The target is a DUF1963 domain-containing protein from Sphingomonas, and the sequence used here may be just one domain of it. Its binding site is a patch of strands and proline-rich loops, extending to the chain's C-terminal end. The binder is a 66-residue minibinder with an N-terminal loop and two helices. Nothing here rests on binding measurements: every structure and every effect is a prediction.

Target sequence: MTTEKTQGDAAAILKRIGLELPPTAKSEFAEQNSGQDDSARLVAVMPMGDWKALLARLPMPESDQAPFEAEANFHLGADKGQWTPGKAKGLETVQLPWHGGAESLNLGIAPAGQDEVRLFIYWYQL

Starting binder sequence: SLRAPTPEEMKREVAELMRRLRASIEAAIAAGGELTPEQAEYFAKKERQIEQLERNYLRRRRRAAQ

Computed backbone of the complex, before any changes:
């Protein structure tokens, strides 16, 4: 089994995932892996208001009022190189079945200064 | 469109994912006679990922219903 790692293009990753970020989002890290299954990691910073608009579009279970979970239950995997969710203070995470559950979309959100947030995305095919 | 699967849809998808995983394992053994340690780790990781997704989904559904 072989896996190819390539330096990611944030726009290409988002198109592959089928996720649209606000135009104000600034990519800080993007990595894409291909092989038997595809996966991707992305980190972006955006204004809090734009994050709230994005969050409202995510496919949460009906009536789930607090979908994100603190520290003990994040789904972003171990820190590696520039991928460092373990260093993000106040990190909360959620795992979403994506495209009917054929994929997993794992998200982390953390404060990134006044009125900004840092969004961690870890997506993979199942 | 982006929507959360129903519990029935999630159960069906997990069953299909597990069936495909088992088929992949059988194909790898047929091709090489046994799994390499790397292959075994990959398949075990994939199985855990599928189980985790279903478990987290069901937990969130129960929480949302309360």
């Amino acid at each position: 089994m072989t896996t190819e790692k390539t330096q990611g293009d944030a726009a290409a990753i988002l198109k592959r995932i089928g996720l649209e970020l606000p135009p104000t989002a600034k990519s800080e890290f993007a990595e894409q892996n291909s092989g038997q299954d595809d996966s991707a990691r992305l980190v972006a910073v955006m204004p809090m208001g734009d994050w709230k608009a994005l969050l409202a579009r995510l496919p949460m279970p009906e009536s789930d009022q607090a979908p994100f979970e603190a520290e003990a239950n994040f789904h972003l995997g171990a820190d590696k190189g520039q991928w460092t969710p373990g260093k993000a203070k106040g990190l909360e995470t959620v795992q979403l079945p994506w495209h009917g559950g054929a994929e997993s979309l794992n998200l982390g959100i953390a404060p990134a200064g006044q009125d900004e947030v840092r969004l961690f995305i870890y997506w993979y095919q199942l | 469109s982006l929507r959360a699967p129903t519990p029935e849809e999630m159960k069906r998808e997990v069953a299909e994912l597990m069936r495909r995983l088992r088929a992949s394992i059988e194909a790898a053994i047929a091709a090489g006679g046994e799994l390499t340690p790397e292959q075994a780790e990959y398949f075990a990781k994939k199985e855990r990922q599928i189980e985790q997704l279903e478990r987290n989904y069901l937990r969130r559904r129960r929480r949302a219903a309360q």

In the starting model, the binder's loop and first helix lie along the target stretch from Pro97 to Ala102. Its second helix runs across the site, from the target's Asp37 and Leu126, past Gln95, to Asp64 and Glu69. Each mutant below carries one substitution and is compared with the parent, meaning the best design up to that point.

The first mutant has leucine in place of Ala64, near the end of the second helix, and is computed to be neutral. Alanine rests against the target's Asp64, and leucine keeps that contact while reaching Pro61 as well. The added nonpolar contact brings no clear gain, so the starting design remains the parent.

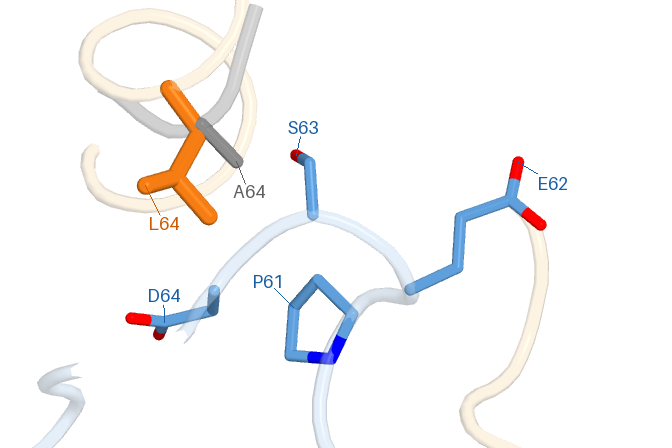
Leucine in place of Ala64 near target Pro61, Ser63 and Asp64, with the old side chain in gray, the new one in orange and the target's residues in blue. The close-ups each come from a single predicted structure, whose polar contacts are dashed; the description keeps to bonds found in a majority of the models.

Valine in place of Ala4, in the N-terminal loop, is computed to be favorable. Alanine only grazes the target's Pro59, Met60 and Pro61, whereas valine settles against Pro59 and Met60. Proline rings and methionine offer nonpolar surface, and valine's extra methyl groups probably close a gap that alanine leaves open. This mutant becomes the parent.

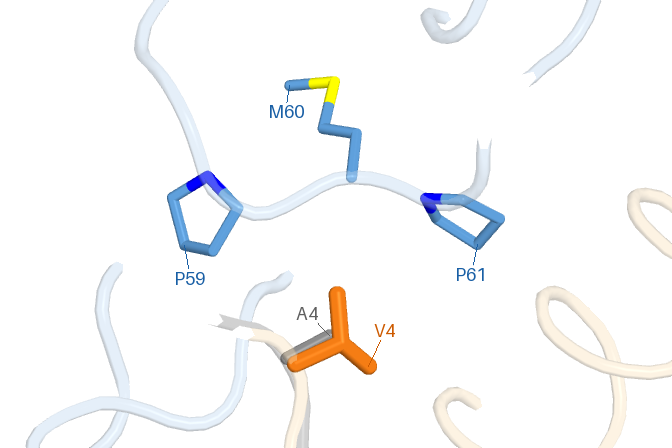
Valine in place of Ala4, with target Pro59, Met60 and Pro61.

With valine in place of Met10, in the first helix, the computed effect is strongly unfavorable. Methionine lies across the target's Pro97 and Gly101, but valine makes only a glancing contact with Pro97. Elsewhere, the binder's Leu53 loses Gly101 and its Arg61 picks up the target's Pro61, suggesting a shift in how the binder sits. Valine is nonpolar too, but it seems too short for the job, and its branching suits a helix less well. Met10 stays.

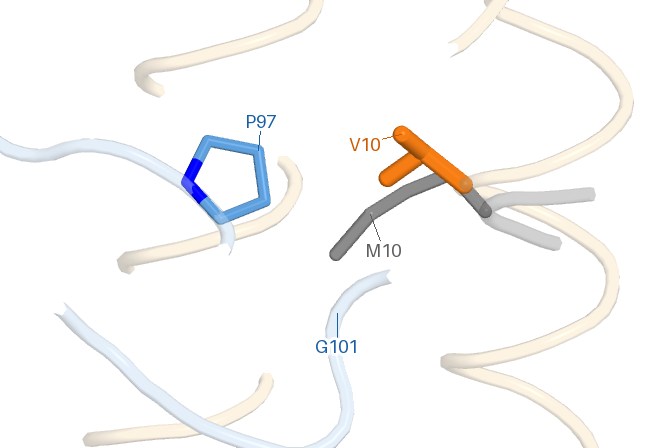
Valine in place of Met10, with target Pro97 and Gly101.

Isoleucine in place of Gln52, in the second helix, makes no clear computed difference. Glutamine leans on the ring of the target's Phe74, while isoleucine gives up that contact and just brushes Gln95. The Phe74 contact therefore appears to contribute little, and the parent is unchanged.

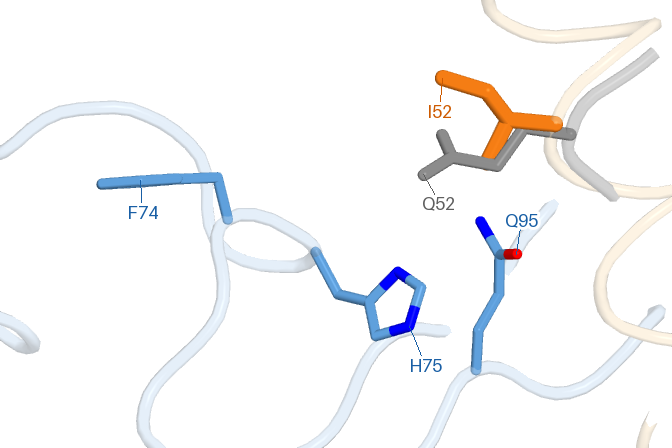
Isoleucine in place of Gln52, with target Phe74, His75 and Gln95.

Back in the loop, phenylalanine in place of Val4 is computed to be neutral. The ring keeps valine's contacts with the target's Pro59 and Met60 and extends to Pro61 and Pro97. There is evidently room for a larger side chain, but valine may already capture most of what this patch offers. Val4 is retained.

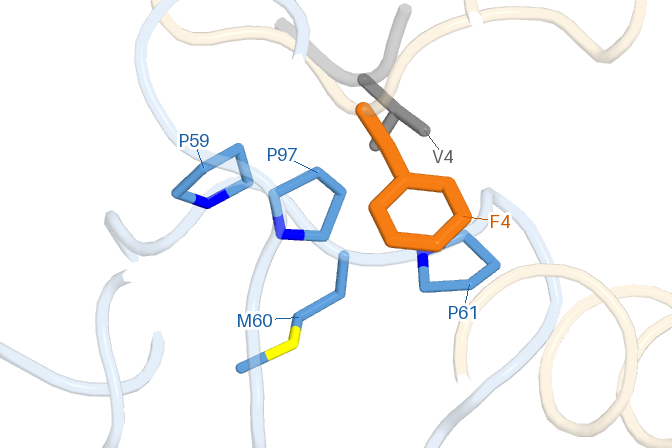
Phenylalanine in place of Val4, with target Pro59, Met60, Pro61 and Pro97.

A mutant with phenylalanine in place of Leu53, midway along the second helix, is computed to be strongly unfavorable. Leucine nestles among the target's Gln95, Pro97, Gly101 and Leu126, and phenylalanine touches all of these plus Ser104. However, the binder's Met10 loses Gly101 and its Ile50 loses Leu126. The bulky ring probably props the surfaces apart, a reminder that one residue can gain contacts at its neighbors' expense. The parent keeps Leu53.

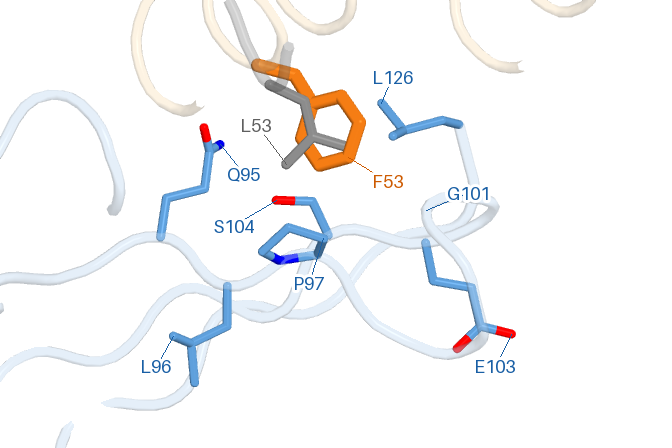
Phenylalanine in place of Leu53, with target Gln95, Pro97, Gly101, Ser104 and Leu126.

One helical turn along, leucine in place of Asn56 is computed to be highly unfavorable. Asparagine forms a hydrogen bond with the target's Gln95, whereas the mutant cannot be placed on the target with confidence. Leucine is similar in shape but cannot hydrogen bond through its side chain, so the loss of that polar anchor is a plausible cause. The substitution is dropped.

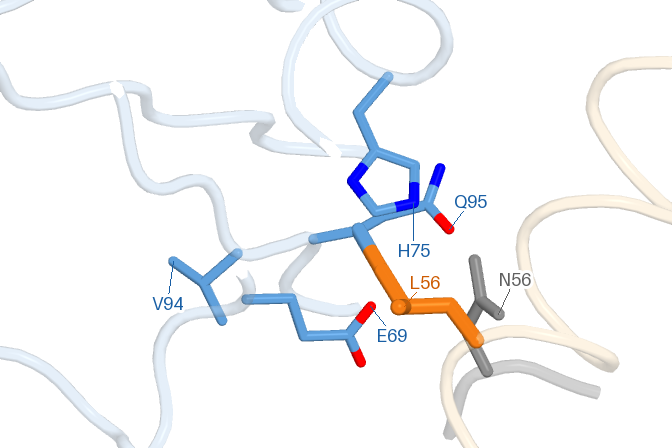
Leucine in place of Asn56, with target Glu69, His75, Val94 and Gln95.

For glutamine in place of Leu2, near the tip of the loop, the computed outcome is favorable. In the parent, leucine contacts only the target's Trp98. Glutamine lies against Pro59, Trp98 and His99, and hydrogen bonds to both the backbone and the side chain of His99. Its methylene groups can preserve nonpolar contact while its amide engages polar groups that leucine cannot use, which likely explains the gain. This mutant, carrying Gln2 and Val4, is the new parent.

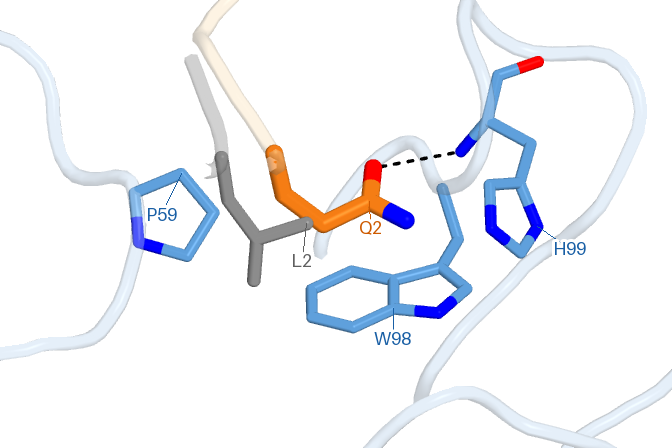
Glutamine in place of Leu2, with target Pro59, Trp98 and His99.

Lysine in place of Gln2 is computed to be unfavorable. It keeps the contact with the target's Trp98 but loses Pro59 and all interaction with His99, much like the earlier leucine. Being long and polar is apparently not enough. An amide can both donate and accept hydrogen bonds, whereas lysine's charged tip can only donate. Gln2 is kept.

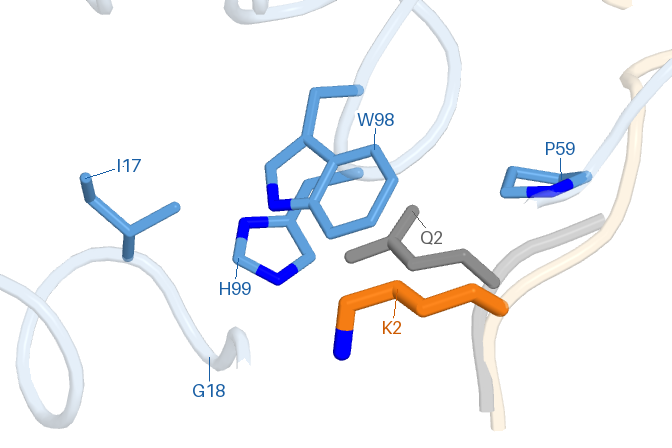
Lysine in place of Gln2, with target Pro59, Trp98 and His99.

In the first helix, asparagine in place of Glu13 has a neutral computed effect. Glutamate rests on the target's Gly101 and Ala102. Asparagine leaves Ala102, stays against Gly101 and hydrogen bonds to its backbone, while the binder's Met10 loses touch with that glycine. The gain and the losses may roughly cancel, and the parent stands.

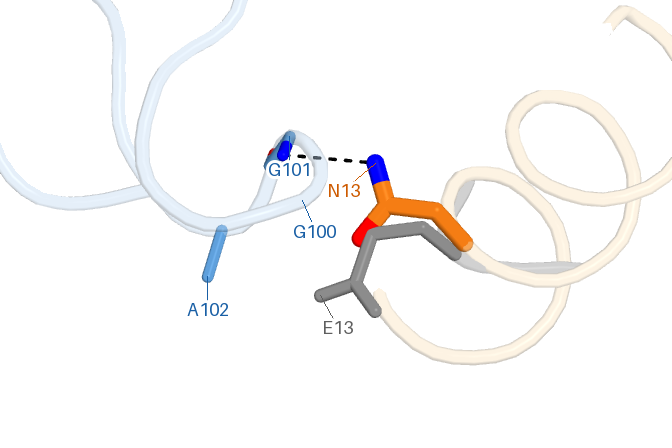
Asparagine in place of Glu13, with target Gly100, Gly101 and Ala102.

Asparagine in place of Met10 is computed to be strongly unfavorable. Where methionine covers the target's Pro97 and Gly101, this mutant yields no dependable arrangement of the complex, so its contacts cannot be interpreted. Asparagine is short, like the valine tried here, and polar as well. Both results suggest that the position needs a long nonpolar side chain, and methionine remains.

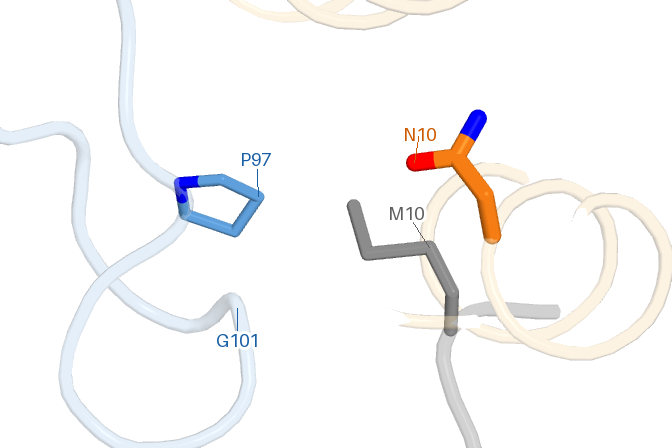
Asparagine in place of Met10, with target Pro97 and Gly101.

When the substitution is arginine in place of Leu53, the computed result is very unfavorable. The model no longer settles on a trustworthy binding position. Arginine would bring a long, charged side chain into the space that leucine fills between the target's Gln95, Pro97, Gly101 and Leu126, with no obvious partner for the charge. Together with the phenylalanine mutant, this points to a snug site with little room for anything larger. Leu53 is left in place.

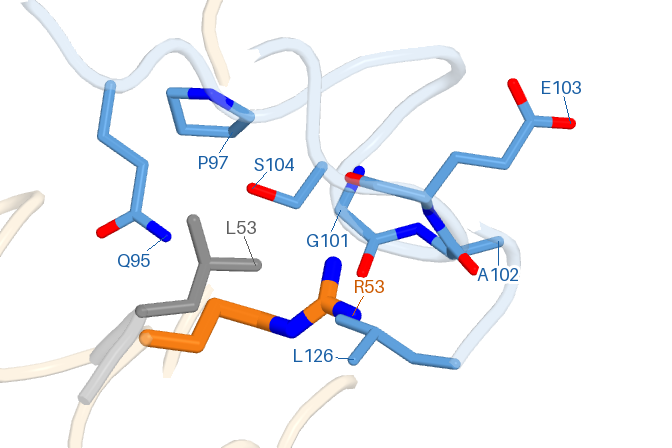
Arginine in place of Leu53, with the mutant laid onto the parent's pose, near target Gln95, Pro97, Gly101 and Leu126.

Toward the end of the second helix, leucine in place of Arg63 is computed to be neutral. Arginine makes a salt bridge with the target's Asp64 and a hydrogen bond to the backbone of Ala66. Leucine forms neither and merely skims Glu69. Exposed polar interactions compete with water and often add little, which may be the case here. The parent does not change.

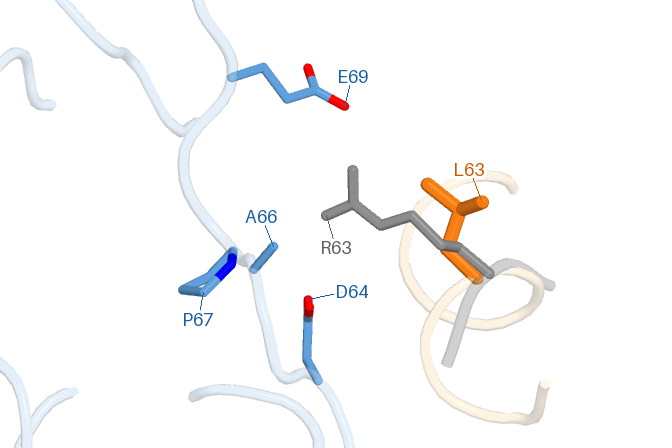
Leucine in place of Arg63, with target Asp64, Ala66, Pro67 and Glu69.

Methionine in place of Arg63 is also neutral by computation. The bonds to the target's Asp64 and Ala66 disappear, and methionine finds no lasting contact to replace them. Arg63 thus looks dispensable, perhaps because the binder's Arg60 also pairs with Asp64. With nothing gained, the arginine stays.

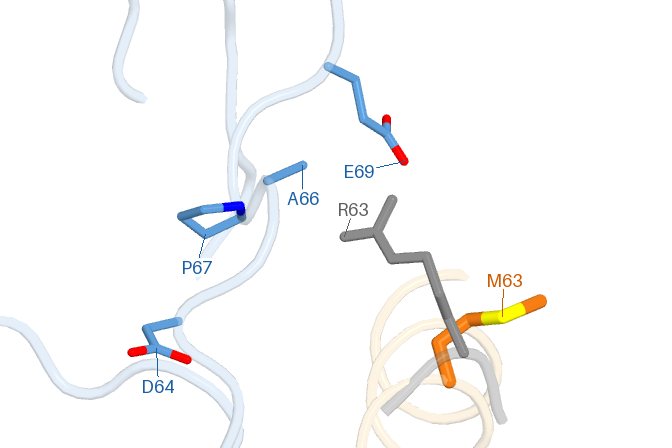
Methionine in place of Arg63, with target Asp64, Ala66, Pro67 and Glu69.

Next door, glutamate in place of Arg62 produces no clear computed change. Neither side chain makes persistent contact with the target, which probably explains why even a charge reversal is tolerated. The substitution is not carried forward.

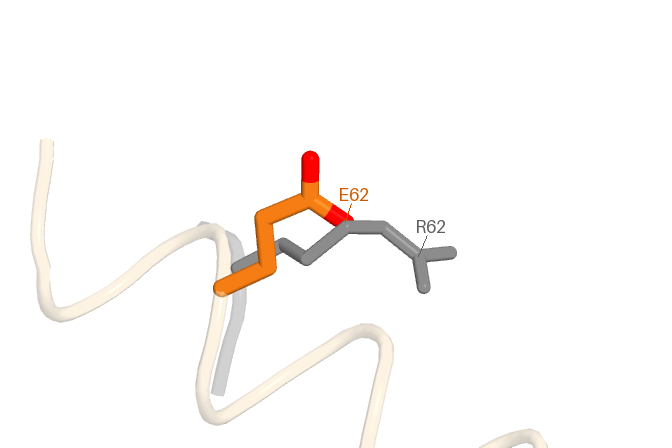
Glutamate in place of Arg62, with no target residue close enough to be drawn.

Histidine in place of Ser24, in the first helix, is computed to be neutral. Serine sits at the very limit of contact with the target's Gln36, and histidine forms no consistent contact at all. The position seems peripheral, and the parent is retained.

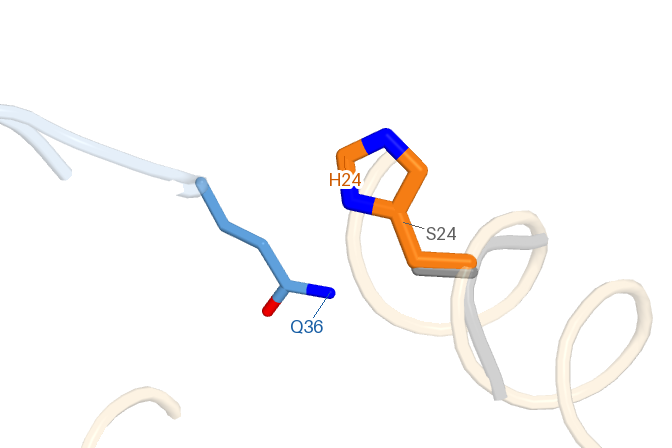
Histidine in place of Ser24, with target Gln36.

The best design overall has glutamine in place of Leu2 and valine in place of Ala4. Together these substitutions are computed to be favorable relative to the start, and the interface is modelled with confidence.

Final binder sequence: SQRVPTPEEMKREVAELMRRLRASIEAAIAAGGELTPEQAEYFAKKERQIEQLERNYLRRRRRAAQ

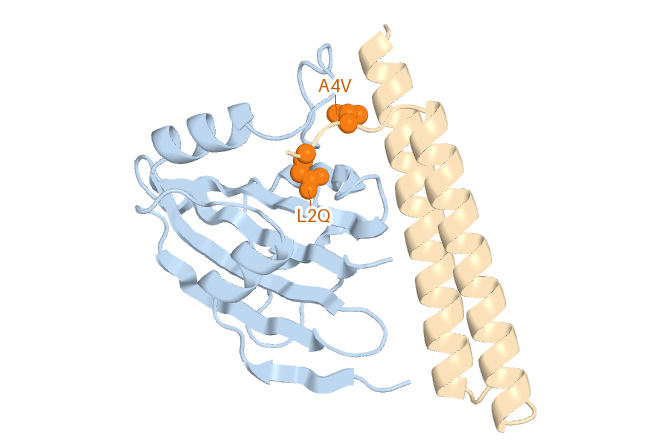
The whole final complex, with the target in pale blue, the binder in pale orange and the side chains that differ from the start as orange spheres.

The predictions favor a binder that fits closely around the target's Gln95, Pro97 and Gly101, using a long nonpolar methionine at position 10, a leucine at 53 and a hydrogen-bonding asparagine at 56. In the loop, they favor glutamine at 2 to engage the target's His99, and a nonpolar side chain larger than alanine at 4 to meet Pro59 and Met60, where valine is enough. The binder's Tyr42 and Lys46 bond to the target's Asp37, and its Arg59 and Arg60 pair with Glu69 and Asp64, but their importance is untested. Binder positions 13, 24, 52, 62, 63 and 64 tolerate the substitutions tried without benefiting. The predictions argue against short side chains at 10, bulkier or charged ones at 53, a nonpolar replacement at 56, and leucine or lysine at 2.